Scientist: The target is a carrier domain-containing protein from Streptomyces: MNEQESVAREMTAIWCEVLDLGADEMDPDESLFEVGGTSLQAVKLMTRIQEAFGVELELTVVFAEGSVARLTELVEADLLAELDALEPAEVERLLREEAQNG

The starting antibody Fv, numbered sequentially along each chain, is: VH: QVQLVQSGAEVKKPGASVKVSCKASGYTSAAQRINWVRQAPGQGLEWMGWIFPVYDKTNYAQKVQGRVTMTADTSTSTAYMDLRSLRSDDTAVYYCARPMPGRSPSSRFAMDVWGQGTTVTVSS VL: DIVMTQTPLSLSVTPGQPASISCKSSQSLVDSNGDTYLYWYLQKPGQPPQLLIYEVSNRFSGVPDRFSGSGSGTDFTLKISRVEAEDVGIYYCMQGLNRLGTFGQGTKVEIK

The two are predicted to dock like this:
Amino acid sequence: MNEQESVAREMTAIWCEVLDLGADEMDPDESLFEVGGTSLQAVKLMTRIQEAFGVELELTVVFAEGSVARLTELVEADLLAELDALEPAEVERLLREEAQNG
Amino acid sequence: QVQLVQSGAEVKKPGASVKVSCKASGYTSAAQRINWVRQAPGQGLEWMGWIFPVYDKTNYAQKVQGRVTMTADTSTSTAYMDLRSLRSDDTAVYYCARPMPGRSPSSRFAMDVWGQGTTVTVSS
Amino acid sequence: DIVMTQTPLSLSVTPGQPASISCKSSQSLVDSNGDTYLYWYLQKPGQPPQLLIYEVSNRFSGVPDRFSGSGSGTDFTLKISRVEAEDVGIYYCMQGLNRLGTFGQGTKVEIK
Repeated sequence: MNEQESVAREMTAIWCEVLDLGADEMDPDESLFEVGGTSLQAVKLMTRIQEAFGVELELTVVFAEGSVARLTELVEADLLAELDALEPAEVERLLREEAQNG
Repeated sequence: QVQLVQSGAEVKKPGASVKVSCKASGYTSAAQRINWVRQAPGQGLEWMGWIFPVYDKTNYAQKVQGRVTMTADTSTSTAYMDLRSLRSDDTAVYYCARPMPGRSPSSRFAMDVWGQGTTVTVSS
Repeated sequence: DIVMTQTPLSLSVTPGQPASISCKSSQSLVDSNGDTYLYWYLQKPGQPPQLLIYEVSNRFSGVPDRFSGSGSGTDFTLKISRVEAEDVGIYYCMQGLNRLGTFGQGTKVEIK
């Protein structure tokens, strides 16, 4: 719960820094395109997202579709994919450990 | 640029524990895994595990399972590796490493930034 | 457990000549998405390892084009087309299938 909020918090900070906004000045649902952002700002967002999360996004996605909410969703889905590739035997082991520890 | 700076060398007796730190400078966040790799004198590299701090998940090599705990303090951008019940064959240089950015889980398993290493010597 | 076997374990190379290192895995390193979890690292004397190649054949940023990786499934090769003095060190292949890492034994490359 708190770690997922941490991704959204960090994405908000990145957005506000790149666009030179206060947190109360941004709408998490408005894309970079909708707020009149530049392609340079899209590149800066892409670079900062890569630095913070290790996730490479396409420039067109960042510019046209990328709001704080959408970028958070995309990044979290991609990061969670790193966890979903566990082998079935390893998943069973982890589930047994969780059941024993409560 | 991001750099990983590790704590200093340690000398320990068998049965003790050691806790090695790895501090990221530059941009970093809880949303990136930190790997730990060790190298015994004259030997090859041995992957020990990773921590994914944002999800509070760890994945350990079977050889060290049960003796290692990896943690992170996101407020200080510092990862820790705690190895318990030390034996003489735990003598090694311990490295932390960060994943390369990428579009896929396979590209992000590559480790592009490495700490300078921490020598841990276990001797009686 | 996936075993990674490198050959040779040691090479002495005349400067300017090619070098070739083999890495074989005990099972396929291809996941269900078709991605191959094979990586190459160089450890120069007295330094931490550095990434050379990721996903079989992709050179990491700043790695010279004299380094190339190839292979598929279980058999992989790192080639250095013209060995230079700065290429001295120990080369490791590594697999990462299921996010569990395993290094090969390493191949020491020296200049004659």

Colleague: All structures and binding effects here are predicted by computation, not measured.

Scientist: The first trial puts tyrosine in place of heavy-chain Phe52 and asparagine in place of both heavy-chain Tyr55 and Arg108. What happens?

Colleague: Both original rings lie against target Leu79 and Leu83, while the arginine forms salt bridges with target Asp78 and Glu82. The modelled interface deteriorates sharply. No reliable pose emerges, but short, neutral asparagines plausibly sacrifice both hydrophobic cover and charge pairing.

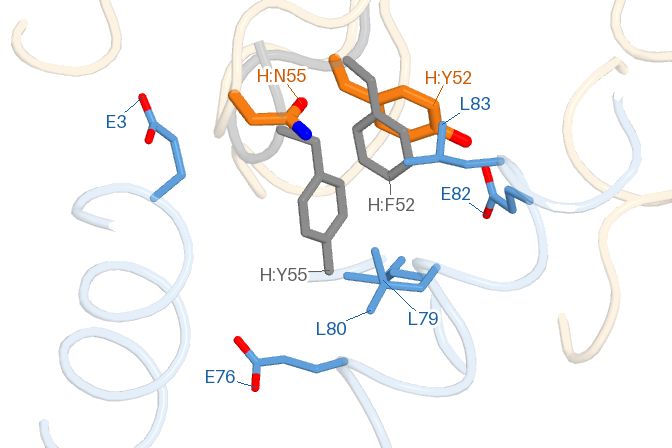
Heavy-chain Tyr52 and Asn55 overlaid on the earlier pose near target Leu79 and Leu83, with old side chains gray, new ones orange and target residues blue. The close-ups each come from a single predicted structure, whose polar contacts are dashed; a bond that most other predictions lack is treated as absent in the text.

Scientist: What about phenylalanine in place of heavy-chain Trp50, isoleucine in place of heavy-chain Arg103 and glutamine in place of heavy-chain Pro105?

Colleague: The tryptophan grazes target Leu83, the arginine meets target Glu56 and pairs with Glu58, and the proline rests on target Ala81 and Glu82. The predicted effect is negative. Losing a salt bridge may contribute, though the pose is too uncertain to tell.

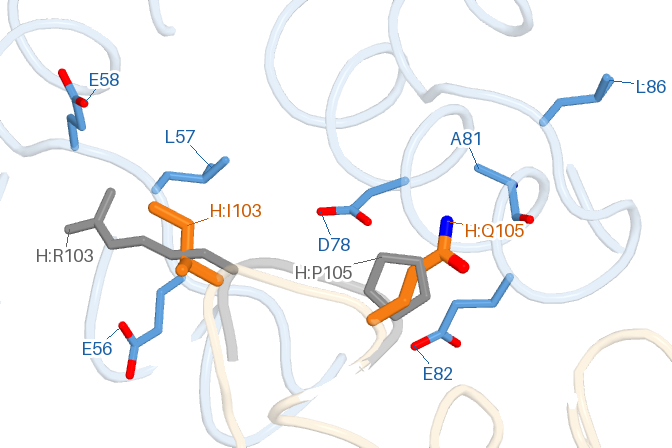
Heavy-chain swaps to Ile103 and Gln105, with target Glu56, Glu58, Ala81 and Glu82.

Scientist: And glycine in place of Ala31, leucine in place of Val54 and isoleucine in place of Pro105, all heavy-chain?

Colleague: The alanine touches target Phe53, the valine target Glu3, and the proline target Ala81 and Glu82. The modelled interface improves, making this the running best. Glycine only skims target Ala52, Phe53 and Leu79, leucine meets target Glu5 and Ser6, and isoleucine keeps the proline's partners. Less crowding at one site and fuller packing at the others may help, but this trial cannot separate them.

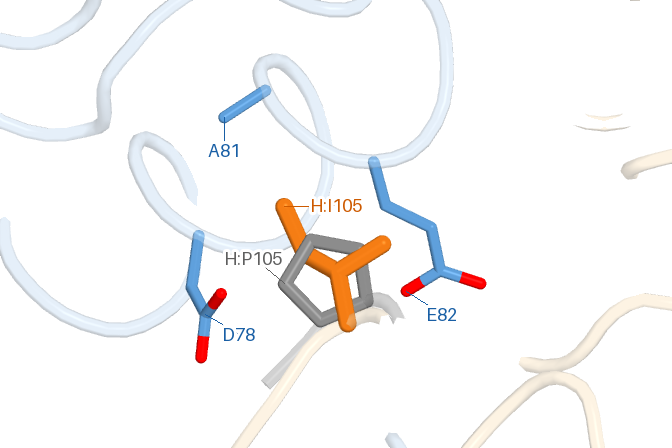
Isoleucine in place of heavy-chain Pro105, beside target Asp78, Ala81 and Glu82.

Scientist: Next come valine in place of heavy-chain Arg33 and tyrosine in place of both heavy-chain Phe52 and light-chain Ser32.

Colleague: The arginine forms a salt bridge with target Glu82, the phenylalanine covers target Leu79 and Leu83, and the serine has no regular partner. The result is a large predicted loss, without a dependable pose. Valine cannot pair with an acid, and a hydroxyl may sit poorly among leucines, though neither swap is isolated.

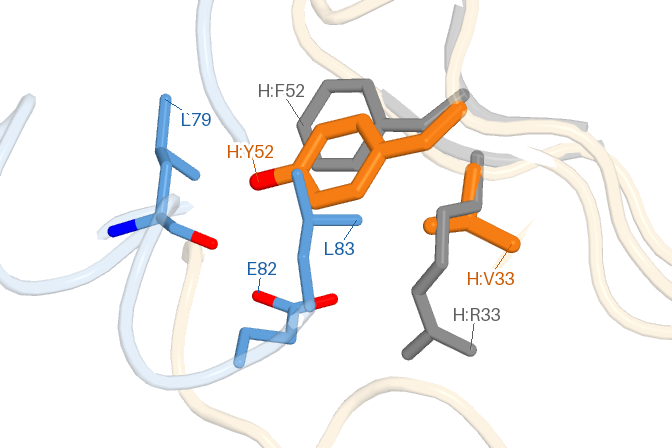
Heavy-chain Val33 and Tyr52 overlaid on the earlier pose, with target Leu79, Glu82 and Leu83.

Scientist: How does leucine fare in place of heavy-chain Ser29?

Colleague: The serine hydrogen-bonds to the backbone of target Ala52. The predicted effect is positive, and the swap is kept. Leucine makes no lasting target contact, but heavy-chain Thr28 gains a backbone hydrogen bond with target Glu51 and rests against target Ala52, while heavy-chain Tyr27 leaves that glutamate. The loop probably settles into a better position.

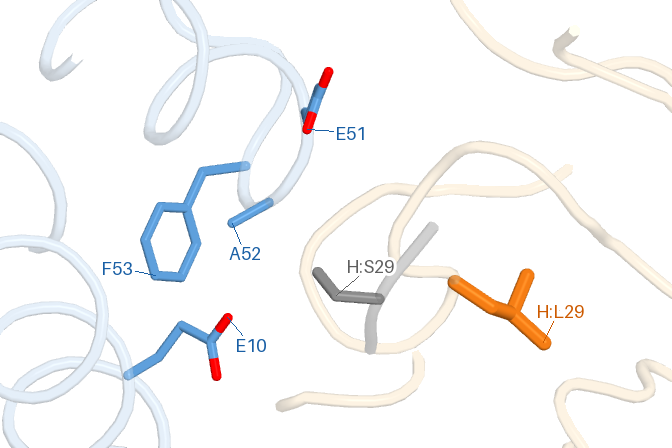
Leucine in place of heavy-chain Ser29, near target Glu51, Ala52 and Phe53.

Scientist: What of valine in place of heavy-chain Gly31?

Colleague: The glycine lightly brushes target Ala52, Phe53 and Leu79. The modelled interface deteriorates severely, and its arrangement becomes uncertain. A branched side chain may crowd the end of the target helix or restrict the antibody loop's backbone.

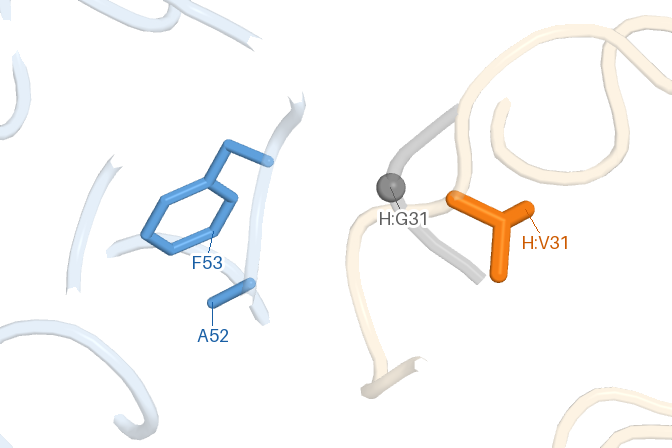
Valine in place of heavy-chain Gly31, beside target Ala52 and Phe53.

Scientist: And valine in place of heavy-chain Leu54?

Colleague: The leucine sits against target Ser6. Restoring the starting residue brings a large predicted loss. Valine still reaches target Glu5 and Ser6, so the contacts do not explain the preference for leucine.

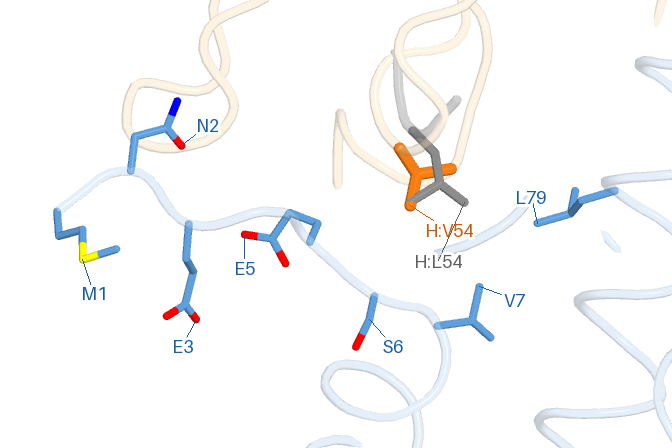
Valine in place of heavy-chain Leu54, near target Glu5, Ser6 and Val7.

Scientist: What does lysine do in place of light-chain Asn58?

Colleague: The asparagine has no consistent contact with the target. The predicted effect is roughly neutral, and the running best stands. Lysine finds no partner either, presumably because it lies outside the interface.

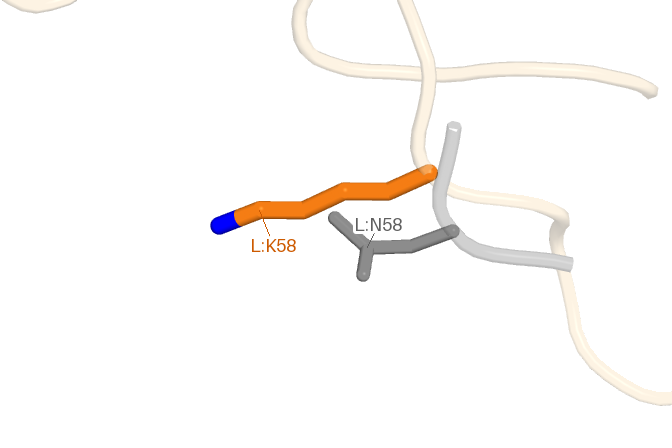
Lysine in place of light-chain Asn58, with no target residue close enough to draw.

Scientist: Suppose alanine goes in place of heavy-chain Gly31, and proline in place of both heavy-chain Arg103 and Ile105.

Colleague: The glycine skims target Ala52, Phe53 and Leu79, the arginine touches target Glu56, and the isoleucine spans target Ala81 and Glu82. The predicted effect is strongly negative. Alanine meets target Phe53 and heavy-chain Pro103 retains target Glu56, but heavy-chain Pro105 keeps only target Glu82. Thinner packing or the backbone constraints of proline could contribute, as could the added methyl group.

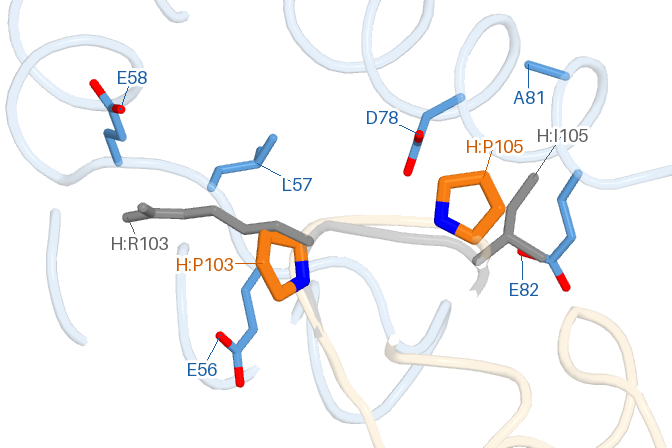
Heavy-chain swaps to Pro103 and Pro105, with target Glu56, Glu58, Ala81 and Glu82.

Scientist: What follows from valine in place of heavy-chain Leu54, lysine in place of heavy-chain Ile105 and phenylalanine in place of light-chain Gly96?

Colleague: The leucine contacts target Ser6, the isoleucine target Ala81 and Glu82, and the glycine nothing consistently. There is a large predicted loss. Valine only grazes target Ser6, Val7 and Leu79, lysine keeps just target Glu82, and phenylalanine finds no partner. Heavy-chain Thr28 also loses its backbone bond, suggesting a looser fit overall.

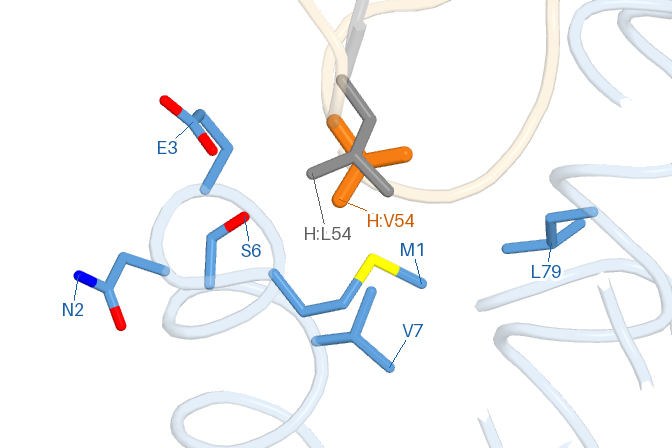
Valine in place of heavy-chain Leu54, with target Ser6, Val7 and Leu79.

Scientist: How about arginine in place of heavy-chain Ser104?

Colleague: The serine has no stable target partner. This swap gives a predicted gain and joins the running best. Arginine has no stable partner either, but heavy-chain Phe109 now meets target Glu82, and heavy-chain Arg33 shifts its packing from target Glu82 to Leu83. Extra positive charge may suit this acidic surface, or the loop may rearrange favorably.

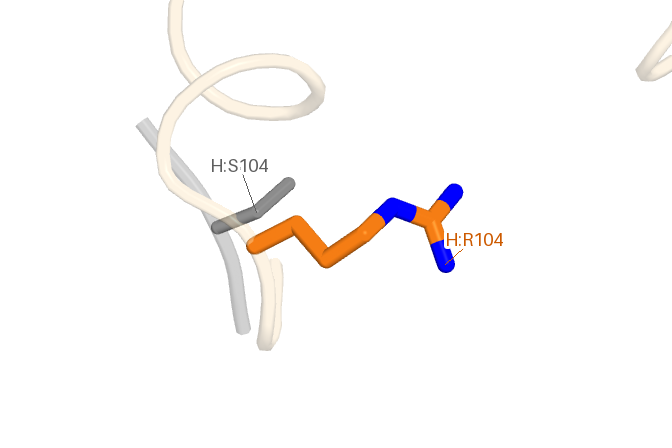
Arginine in place of heavy-chain Ser104, with no target residue within drawing range.

Scientist: Consider isoleucine in place of Thr28, threonine in place of Gly31 and proline in place of Ile105, all heavy-chain.

Colleague: The original threonine shares a backbone bond with target Glu51, the glycine brushes target Ala52, Phe53 and Leu79, and the isoleucine covers target Ala81 and Glu82. The modelled interface deteriorates greatly. Heavy-chain Ile28 touches target Ala52 but lacks that bond, and proline misses target Ala81. Heavy-chain Thr31 bonds to the backbone of target Ala52 and meets Phe53, which apparently does not compensate.

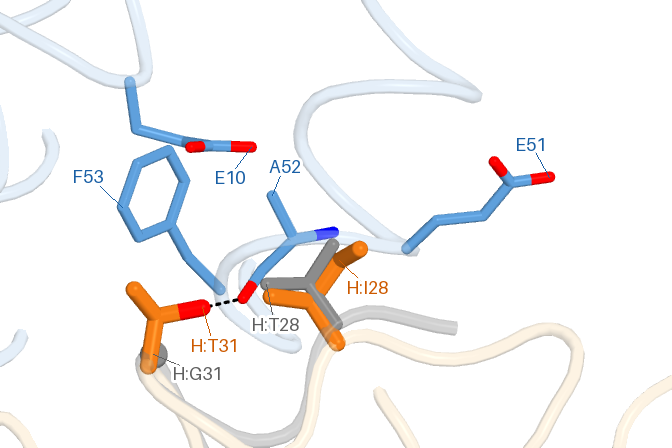
Heavy-chain swaps to Ile28 and Thr31, near target Glu51, Ala52 and Phe53.

Scientist: What happens with glutamate in place of heavy-chain Phe109?

Colleague: The ring lies against target Glu82. The predicted effect is negative. The new glutamate holds no contact, and hydrogen bonds from heavy-chain Tyr55 to target Glu76 and light-chain Arg99 to target Ala81 disappear. Lost ring packing is a likely cause, perhaps compounded by charge repulsion.

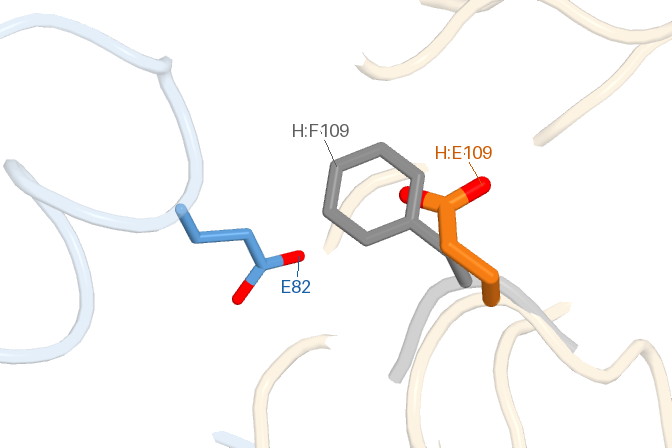
Glutamate in place of heavy-chain Phe109, beside target Glu82.

Scientist: And isoleucine in place of heavy-chain Trp50?

Colleague: The tryptophan now rests on target Leu83. The modelled interface deteriorates. Isoleucine loses that contact, probably for lack of reach. Hydrogen bonds appear elsewhere, to the backbone of target Gln50, Phe53 and Gly54, but heavy-chain Thr28 releases target Glu51 and Ala52.

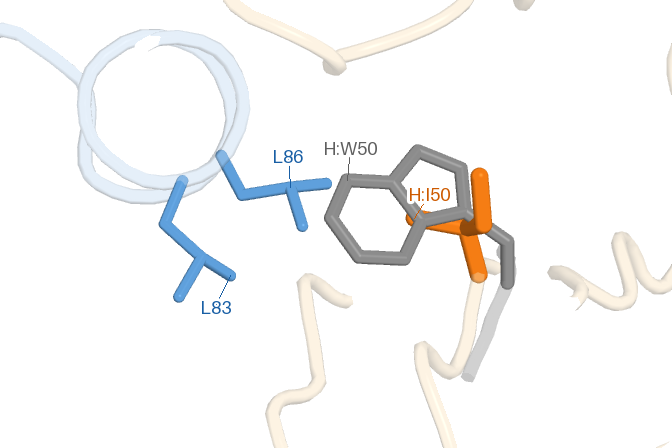
Isoleucine in place of heavy-chain Trp50, near target Leu83 and Leu86.

Scientist: What about histidine in place of light-chain Arg99?

Colleague: The arginine hydrogen-bonds to the backbone of target Ala81 and Glu82. A predicted loss follows. Histidine merely brushes that glutamate, and seems too short to reach the backbone carbonyls near the helix end.

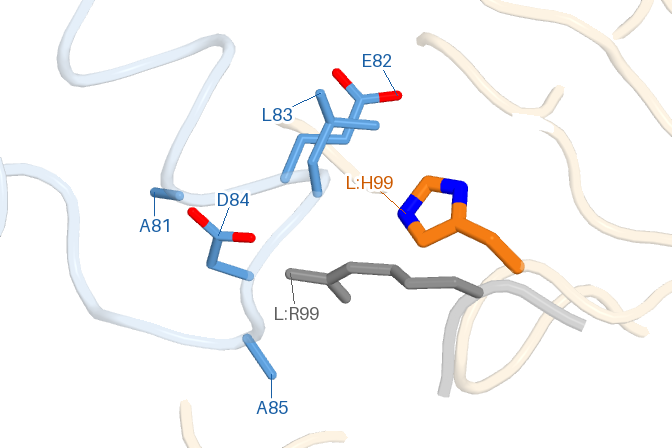
Histidine in place of light-chain Arg99, with target Ala81, Glu82 and Ala85.

Scientist: How does lysine do in place of heavy-chain Phe109?

Colleague: The ring's partner is again target Glu82, and the predicted effect is negative. Lysine lies against target Leu86 without forming a salt bridge, and light-chain Arg99 loses its bonds to the target backbone. Since either charge brings a loss here, the ring's shape and hydrophobicity probably matter most.

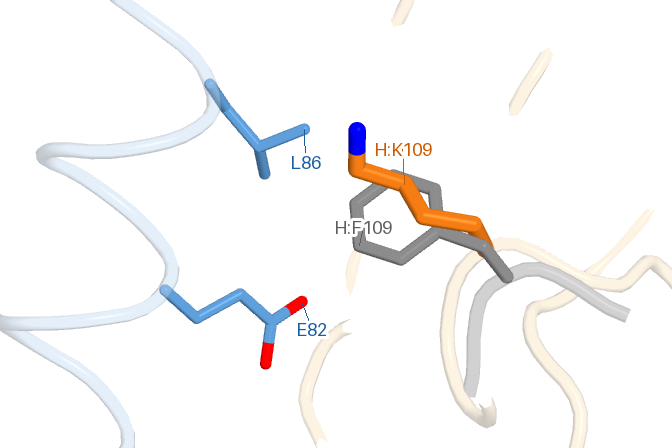
Lysine in place of heavy-chain Phe109, near target Glu82 and Leu86.

Scientist: And isoleucine in place of heavy-chain Gly31?

Colleague: The glycine makes only glancing contact with target Ala52, Phe53 and Leu79. The predicted loss is large. Isoleucine presses on target Phe53 and the pose shifts, separating heavy-chain Trp50 from target Leu83 and breaking the backbone bond of heavy-chain Thr28. As with valine, there seems to be little room for bulk.

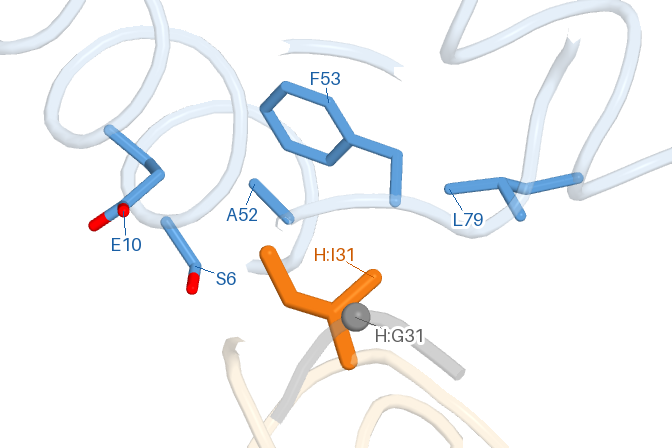
Isoleucine in place of heavy-chain Gly31, with target Ala52, Phe53 and Leu79.

Scientist: Which design is best overall?

Colleague: The one carrying heavy-chain Leu29, Gly31, Leu54, Arg104 and Ile105: VH: QVQLVQSGAEVKKPGASVKVSCKASGYTLAGQRINWVRQAPGQGLEWMGWIFPLYDKTNYAQKVQGRVTMTADTSTSTAYMDLRSLRSDDTAVYYCARPMPGRRISSRFAMDVWGQGTTVTVSS VL: DIVMTQTPLSLSVTPGQPASISCKSSQSLVDSNGDTYLYWYLQKPGQPPQLLIYEVSNRFSGVPDRFSGSGSGTDFTLKISRVEAEDVGIYYCMQGLNRLGTFGQGTKVEIK

Its modelled interface improves greatly on the start, and its pose is predicted with confidence.

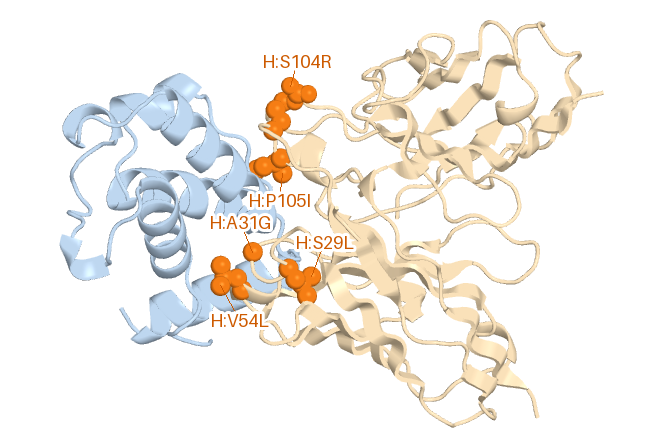
The whole final complex, with the target pale blue, the antibody pale orange and side chains that differ from the start as orange spheres.

Scientist: So what does this target want from a binder?

Colleague: The predictions favor aromatic cover for the helix bearing target Leu79, Leu80 and Leu83, supplied by heavy-chain Trp50, Phe52 and Tyr55. Beside it they favor long, positive side chains: heavy-chain Arg33 and Arg108 pair with target Glu82, the latter also with target Asp78, while light-chain Arg99 bonds to the helix backbone. Heavy-chain Ile105 and Phe109 add nonpolar packing there.

Along target Glu51 to Glu56, the modelled fit rests on backbone hydrogen bonds involving heavy-chain Thr28, Gln32 and Gly102. The predictions also prefer tiny Gly31 and leucine over valine at position 54 in the heavy chain, with heavy-chain Leu29 and Arg104 apparently helping indirectly. They argue against branched residues at heavy-chain position 31, either charge at heavy-chain position 109, and smaller replacements for heavy-chain Trp50 or light-chain Arg99.